# Antibody replacements against a head decoration protein

The target is a head decoration protein from Neisseriales, possibly a single domain of it: MHAQLKTEGSYQPVALLSGDAASAHLKPVVVLAGQALSAGAVLGTITASKKVLLSLAAASDGSEKPDLILAHDVDASAGDTDALAYFTGPFNSQALTLGTGHSLASVFEPLRAKGIYLD

The starting antibody Fv, with its heavy and light chains each numbered sequentially: VH: QVQLLESGGKLVKPGGSLRLSCAASGFTFSDYDMIWIRQAPGKGLEWISYISESGTEIIYADSLMGRFTISRDNAKNSLYLQMNSLRTEDTAVYYCARAKSLTVTPGENIEYIDHWGQGTLVTVSS VL: DIVMTQSPLSLPVTPGEPASISCRSSQSISVSGDVAYLEWYLQKPGQSPQLLIYLAALRFSGVPDRFSGSGSGTDFTLKISRVEAEDAGVYYCMQSHEGPYTFGGGTKVEIK

Folding the sequences together gives this model.
């Protein structure tokens, strides 16, 4: 019934996905405490803890490597928060949020190597 | 803080009618879909009816179609369940519940119950 | 209607020990990747149900990390790594894949 119970009246001027939604695959992640992020944030994964946060180029804990795209808004300001992230699929580069030190050019190949394609 | 408070449960005879109310507070009621769920004494949970945020989409469990009517009044932050032709098997605690939606792909809506009221007991007995 | 089957019906547990509850759907309720249209609720004695896990694996806000959900397709599991006294109650799974949404029959967790 979920297809019959859509939320009506929402307007999304810039869609996150740029192609066939069926090719975009989701997985659960734990967003690190203190993060407040919008859908489309380019996430890195901390190697030791496997928690995710906005990927910053200057990081040295593994999260400097672009890894995932956040699927919905998340407010982890009060603590670690479970969320959804895409690990594959085609994305609208205009809908992405990049951390300090990253550009569309710098994230393109790392993400493409993971099966995340920017157009 | 989110609160849902059901009222109107009482003893009624078979064939009777009863109207349940649910007062919502602590959130923007008109942004949320709402659900009625019931639990017969000593039994599990049964989803019975759904109404969208605007009140334009309504779904009933098949076994209850035609006897129960869900409605909402967004100006009064209230959800209602009109129950007619009551039977002894309708005896249950009736819960008001708030549905949270999450859209992760265009046209796909993920929905789950994130808050429940305290329930109101309806007893149908001679 | 999608039928949800839970096991066991009753689960006595010593505090500090793990607990595992199974839920099976009569048809696939997967979304994409590692998530599914499946929720877990806890009804503590004398209380209304509360959400623990949504989309099979995501903990709701404020739920301790000793609770975890997993599974895909038709087979799902809720695990409690170290049961505490406050975890006593009846656990229900629910599918939200298609209406009418349906619940499992419940698993009563009792603290010995």
């Amino acid at each position: 019934m979920h297809a019959q119970l859509k939320t009506e009246g929402s307007y999304q001027p810039v869609a996150l996905l740029s192609g066939d939604a069926a090719s975009a695959h989701l997985k659960p992640v734990v967003v690190l405490a203190g993060q407040a992020l919008s859908a489309g944030a380019v996430l890195g994964t901390i190697t030791a803890s496997k928690k995710v946060l906005l990927s910053l180029a200057a990081a040295s804990d593994g999260s400097e490597k672009p890894d995932l795209i956040l699927a919905h808004d998340v407010d982890a300001s009060a603590g670690d928060t479970d969320a959804l992230a895409y690990f594959t699929g085609p994305f609208n580069s205009q809908a992405l949020t990049l951390g300090t030190g990253h550009s569309l050019a710098s994230v393109f190949e790392p993400l493409r190597a993971k099966g995340i394609y920017l157009d | 803080q989110v609160q849902l408070l059901e009222s109107g449960g009482k003893l009624v005879k078979p064939g009777g009618s009863l109207r349940l109310s649910c007062a919502a507070s602590g959130f923007t009621f008109s942004d949320y879909d709402m659900i009625w769920i019931r639990q017969a004494p000593g039994k599990g949970l049964e989803w019975i009816s759904y109404i969208s945020e605007s009140g334009t989409e309504i779904i009933y469990a098949d076994s209850l179609m035609g006897r129960f009517t869900i409605s909402r009044d967004n100006a009064k932050n209230s959800l209602y369940l009109q129950m007619n032709s009551l039977r002894t098997e309708d005896t249950a605690v009736y819960y008001c519940a708030r549905a949270k939606s999450l859209t992760v792909t265009p046209g796909e809506n993920i929905e789950y119950i994130d808050h429940w009221g305290q329930g109101t007991l309806v007893t149908v007995s001679s | 209607d999608i039928v949800m089957t839970q096991s066991p019906l009753s689960l006595p547990v010593t505090p500090g020990e793990p607990a595992s509850i199974s839920c099976r759907s009569s048809q696939s309720i997967s979304v994409s990747g590692d998530v599914a249209y499946l929720e877990w609720y806890l009804q503590k004695p004398g209380q209304s149900p509360q959400l623990l896990i949504y989309l099979a694996a995501l903990r709701f806000s404020g739920v301790p990390d000793r609770f975890s959900g997993s599974g895909s397709g038709t087979d799902f599991t809720l695990k409690i790594s170290r049961v505490e006294a406050e975890d006593a109650g009846v656990y229900y799974c629910m599918q939200s894949h298609e209406g009418p949404y349906t619940f499992g029959g419940g698993t009563k967790v009792e603290i010995k």

All structures and outcomes here are computed predictions, and none is a laboratory measurement.

## Trial 1: light Y101P

What happens when proline takes the place of tyrosine in light CDR3?

Light Y101P is predicted to be neutral. Neither residue keeps a lasting contact with the target, so although the antibody settles a little differently, removing the aromatic ring appears to cost nothing. The starting design remains the running best.

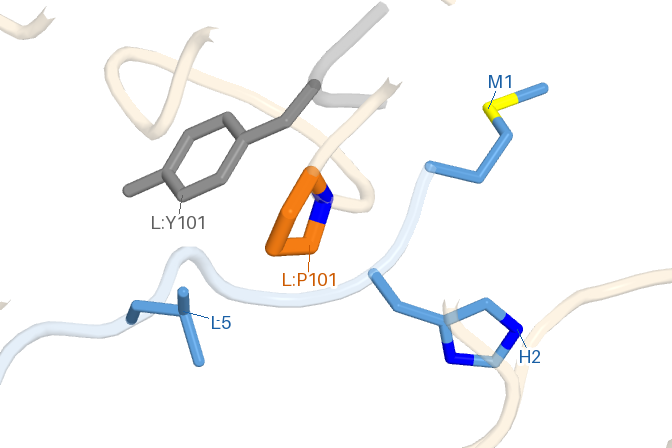
Light Y101P near target M1, H2 and L5, with the old side chain in gray, the new one in orange and target residues in blue. Dashes in these pictures mark polar contacts in a single prediction; the text goes by what most predictions agree on, which may be fewer bonds.

## Trial 2: heavy E111R, light L55T and light L58S

How does a charge reversal in heavy CDR3 fare alongside two polar replacements in light CDR2?

The combination is strongly disfavored by the calculation and is dropped. In the running best, light L55 rests against target L84, light L58 lies across target P28, D82, A83 and L84, and heavy E111 has no regular partner. The variant cannot be placed reliably, so its contacts are unknown. Taking leucines away from a largely nonpolar patch is a plausible cause, but the trial cannot separate that from the charge reversal.

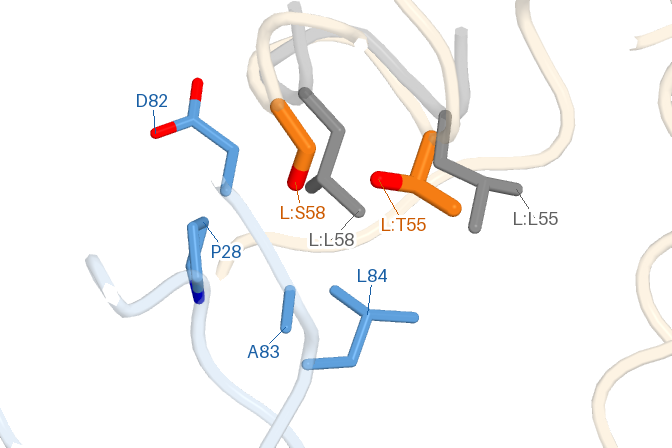
Light L58S and L55T with target P28, D82, A83 and L84.

## Trial 3: heavy E53D

Does the length of an acidic side chain in heavy CDR2 matter?

In silico, heavy E53D performs about as well as the running best, and it is not kept. Aspartate preserves the charge with one less methylene, and neither residue engages the target consistently. The pose moves and heavy P106 meets target L17, without evident benefit.

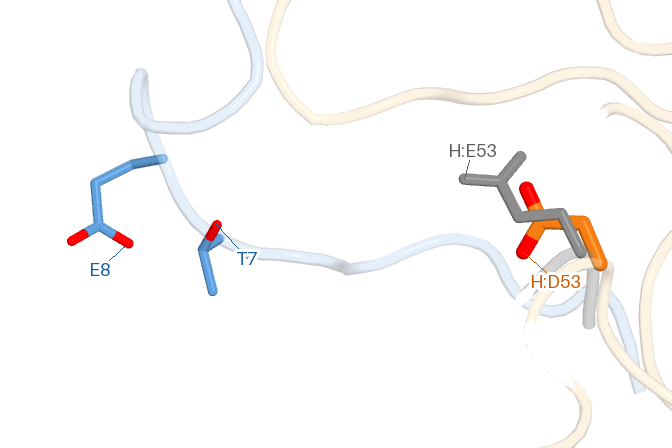
Heavy E53D near target T7 and E8.

## Trial 4: heavy N109D

What follows from turning an amide into an acid in heavy CDR3?

The calculation treats heavy N109D as neutral, leaving the running best unchanged. The asparagine lies against target K6. An aspartate might be expected to pair with that lysine, but it forms no persistent contact, which suggests that nearby opposite charges do not guarantee a salt bridge.

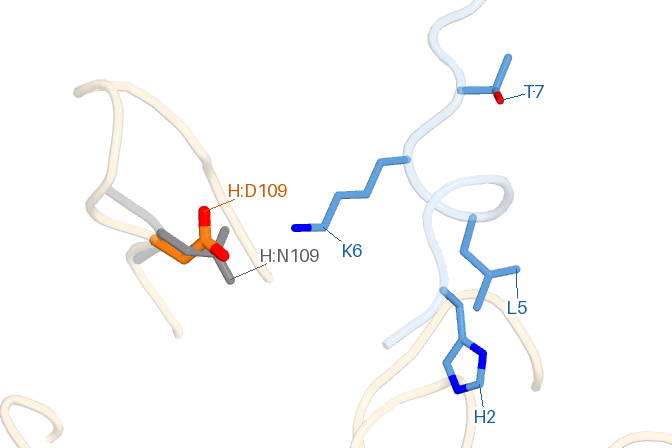
Heavy N109D near target H2, L5, K6 and T7.

## Trial 5: heavy L102I

How does an isomer of leucine do in heavy CDR3?

Heavy L102I is predicted to be deleterious and is set aside. The leucine sits against target H72, whereas the isoleucine variant yields no trustworthy pose. Isoleucine branches closer to the backbone, which may alter the loop or the fit against the histidine ring. Shape seems to matter here even when size and hydrophobicity are preserved.

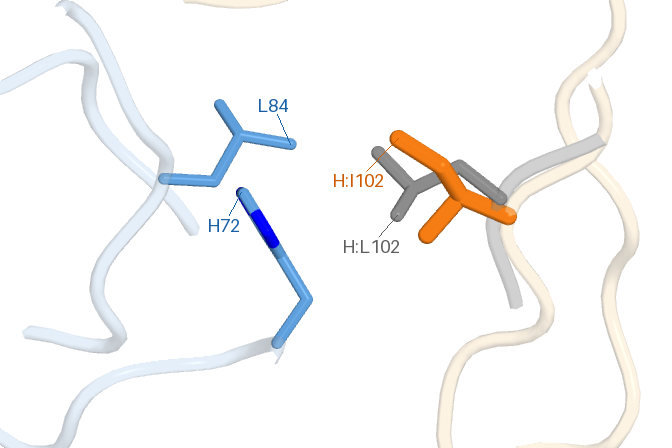
Heavy L102I, laid onto the earlier design's pose, with target H72 and L84.

## Trial 6: light D34G

What is the effect of removing a side chain in light CDR1?

Light D34G comes out neutral in the calculation and is not adopted. The aspartate's backbone forms a hydrogen bond with the backbone of target L26, while the glycine has no stable contact. Such a bond needs no side chain, so its loss may reflect a more flexible loop. The bond appears dispensable in this design.

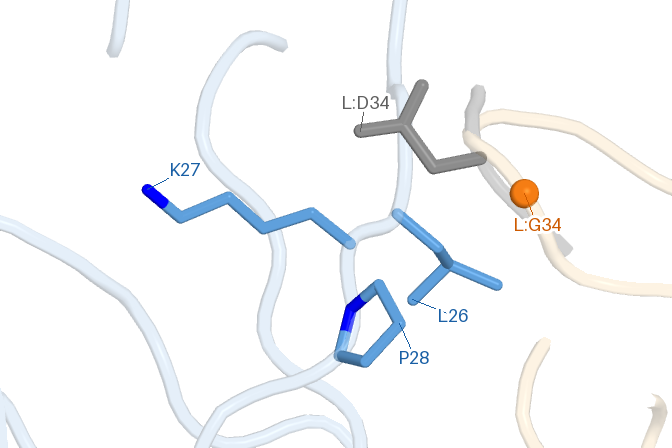
Light D34G with target L26, K27 and P28.

## Trial 7: light S32R

How does a long, positive side chain compare with serine in light CDR1?

No real change is predicted for light S32R, and the running best stands. Serine hydrogen-bonds to the backbone of target A24. Arginine keeps that link, reaches the backbone of target A21 and leans on target L26. However, the pose adjusts and the backbone bond between light D34 and target L26 disappears, so gains and losses may cancel.

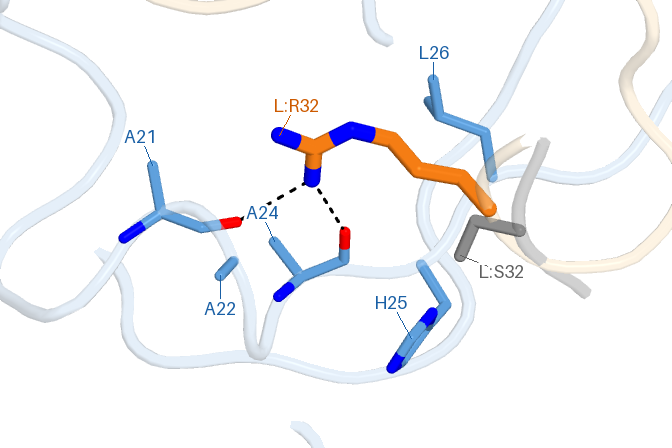
Light S32R with target A21, A22, A24, H25 and L26.

## Trial 8: light G33L

What happens when a glycine in light CDR1 becomes leucine?

Light G33L outperforms the starting design in silico and becomes the running best. The glycine only grazes target H25, L26 and F87, and the leucine is just as lightly engaged with target L26 and P28.

The larger changes come elsewhere as the antibody repositions. Light V35 gains target K27, and heavy Y50 and light Y101 meet target M1. Meanwhile, light D34 loses its backbone bond to target L26, and light L55 leaves target L84. The benefit may come from restricting a flexible loop and reseating it on the target.

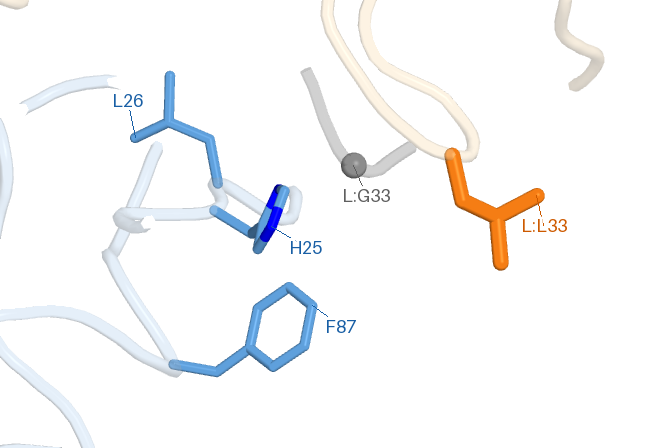
Light G33L with target H25, L26 and F87.

## Trial 9: light V31I

Does one extra methylene in light CDR1 make a difference?

The calculation favors light V31I, which joins light G33L in the running best. The valine brushes target L26, but the isoleucine has no dependable contact. The pose changes again, and heavy Y50, heavy I59 and light Y101 all part from target M1. These contacts do not explain the gain, though they suggest that holding target M1 is unnecessary.

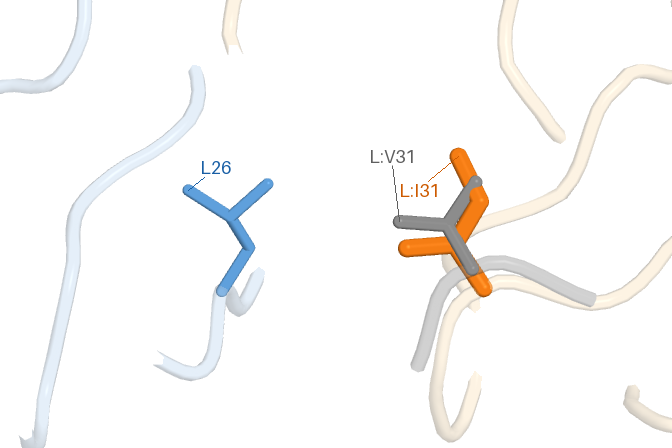
Light V31I near target L26.

## Trial 10: heavy E53D

How does the shorter acid fare now that light CDR1 has changed?

Heavy E53D is again predicted to be neutral and is left out. The pose shifts, but both glutamate and aspartate remain without a consistent partner on the target.

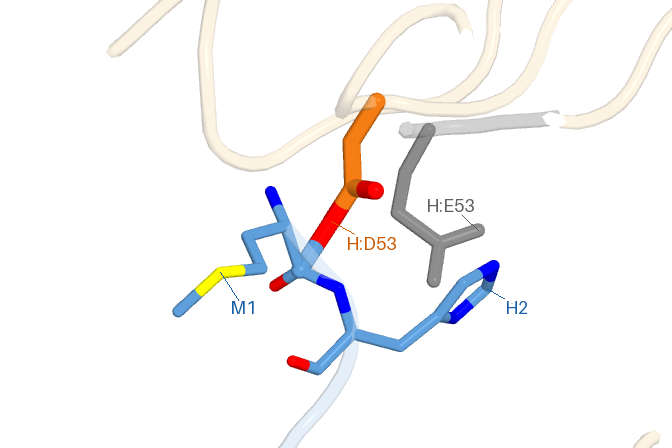
Heavy E53D near target M1 and H2.

## Trial 11: light D34M

What does a long, nonpolar side chain do in place of this light CDR1 aspartate?

Light D34M underperforms the running best in silico and is discarded. The aspartate now rests against target P28. Methionine keeps that contact and adds target K27, while a changed pose brings heavy T105 against target L17 and Y86. The added contacts do not account for the decline. Since glycine was tolerated in the earlier background, extra bulk here may be harder to accommodate than a missing side chain.

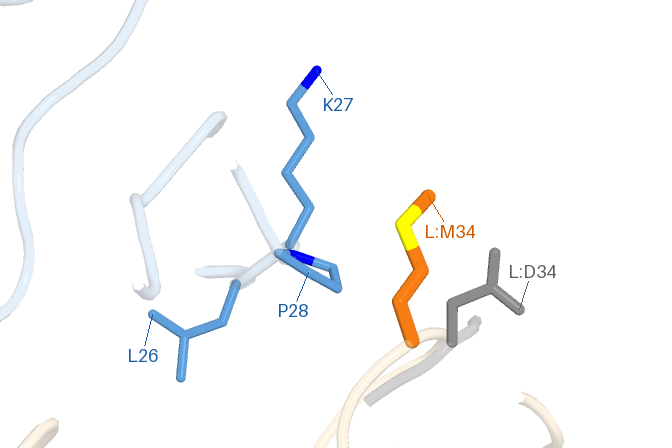
Light D34M with target L26, K27 and P28.

## Trial 12: heavy E53D, T105G and P106S

What comes of combining the shorter acid with two small residues in heavy CDR3?

Together these replacements are predicted to be beneficial, and all three enter the running best. Previously, heavy T105 skimmed target Y86, and heavy P106 lay against target L17 and A21. In the new pose, heavy G105 makes a backbone-to-backbone hydrogen bond with target A71, and heavy S106 hydrogen-bonds to the backbone of target L17. Heavy N109 also gains target L5, while heavy D53 just reaches target K6.

Removing threonine's branch and proline's ring may free the loop to meet the target's backbone. Heavy E53D alone was neutral, which points toward the loop pair, but no individual replacement can be credited.

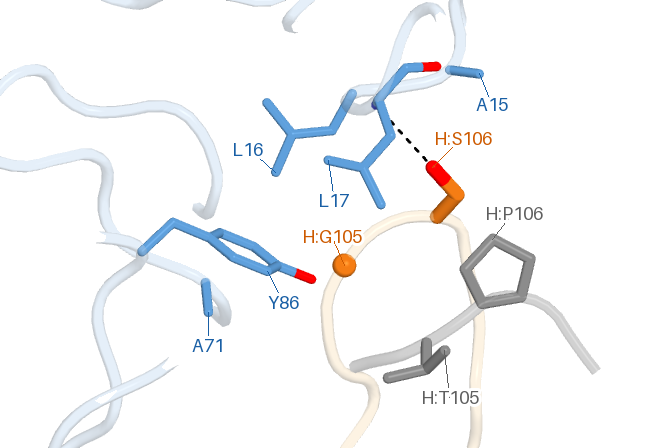
Heavy P106S and T105G, with the old binder laid onto the new pose, near target A15, L16, L17, A71 and Y86.

## Trial 13: heavy I110P

How does heavy CDR3 respond to a proline further along the loop?

Heavy I110P is predicted to be strongly deleterious, so the running best is retained. The isoleucine has no sustained target contact, and the proline only glances target A3. Yet as the pose moves, heavy V104 loses target H72, heavy S106 loses its bond to target L17, and heavy N109 loses target L5. Proline restricts the backbone and lacks an amide hydrogen, so it probably distorts the loop that presents those residues.

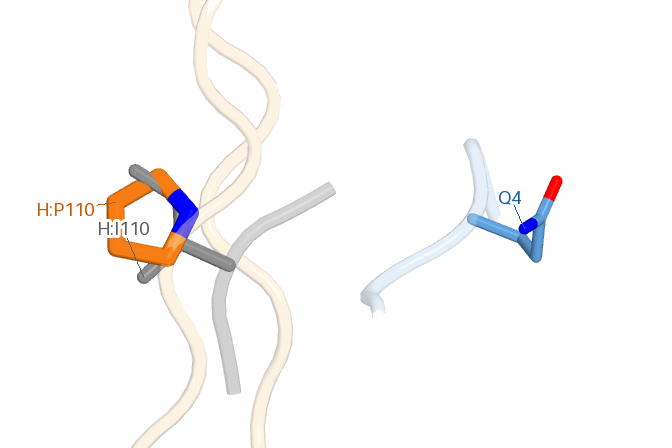
Heavy I110P near target Q4.

## Trial 14: heavy V104I, heavy N109I and light S32Y

What happens when more hydrophobic side chains enter both heavy CDR3 and light CDR1?

This set underperforms the running best by a wide margin in silico and is not kept. Heavy V104 sits against target H72, whereas isoleucine makes only faint contact with target L26, A71, H72, L84 and Y86. Heavy position 109 switches from target L5 to K6. Light S32 gives up a hydrogen bond to the backbone of target L26, and its tyrosine replacement lies against target H25 and F87.

In the altered pose, heavy E57 meets target L5, and heavy S106 trades its bond to target L17 for a backbone bond with target Y86. The added bulk may displace well-fitted contacts, though the responsible replacement cannot be identified.

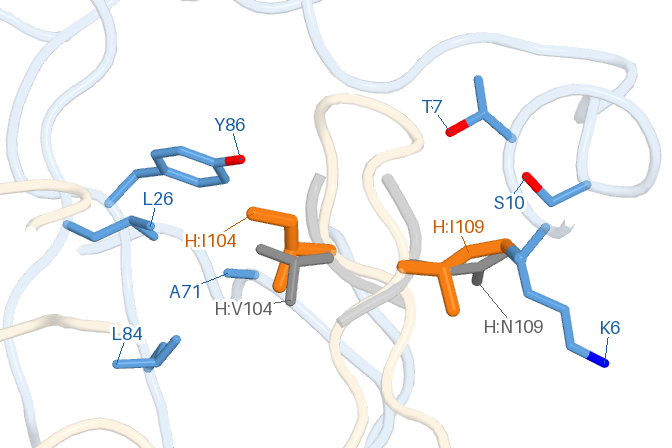
Heavy N109I and V104I with target K6, T7, S10, L26, A71, L84 and Y86.

## The final design

The best design overall comes from trial 12 and carries light V31I and G33L with heavy E53D, T105G and P106S. It far outperforms the start in silico, and its interface is predicted with confidence.

Its sequence is: VH: QVQLLESGGKLVKPGGSLRLSCAASGFTFSDYDMIWIRQAPGKGLEWISYISDSGTEIIYADSLMGRFTISRDNAKNSLYLQMNSLRTEDTAVYYCARAKSLTVGSGENIEYIDHWGQGTLVTVSS VL: DIVMTQSPLSLPVTPGEPASISCRSSQSISISLDVAYLEWYLQKPGQSPQLLIYLAALRFSGVPDRFSGSGSGTDFTLKISRVEAEDAGVYYCMQSHEGPYTFGGGTKVEIK

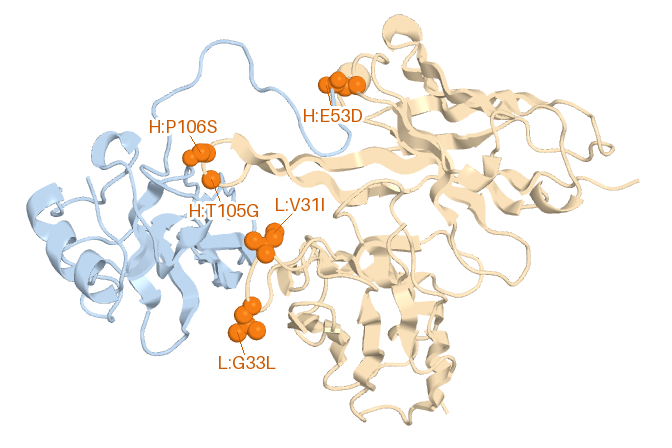
The whole final complex, with the target in pale blue, the binder in pale orange and side chains that differ from the start as orange spheres.

## What this target wants from a binder

On the target's strands, the predictions favor nonpolar cover from the light chain. Light V35 spans target L26, K27, P28 and L84, light A57 meets target P28, and light L58 covers target P28 and D82 through L84. Polar contacts complete the patch: light R59 forms a salt bridge with target D82, and light S32 bonds to the backbone of target L26. Leucine at light 33 and isoleucine at light 31 are favored, apparently for indirect effects.

On the target's loops, the predictions favor heavy L102 and V104 against target H72, and the small pair heavy G105 and S106 bonding to the backbone of target A71 and L17. Heavy N109 and E111 add contacts with target L5 and A3.

The calculations disfavor isoleucine at heavy 102, proline at heavy 110 and methionine at light 34. They also disfavor, as groups only, polar replacements of the light CDR2 leucines combined with heavy E111R, and the hydrophobic set at heavy 104, heavy 109 and light 32. Overall, loop shape appears to count for more than simply adding contacts.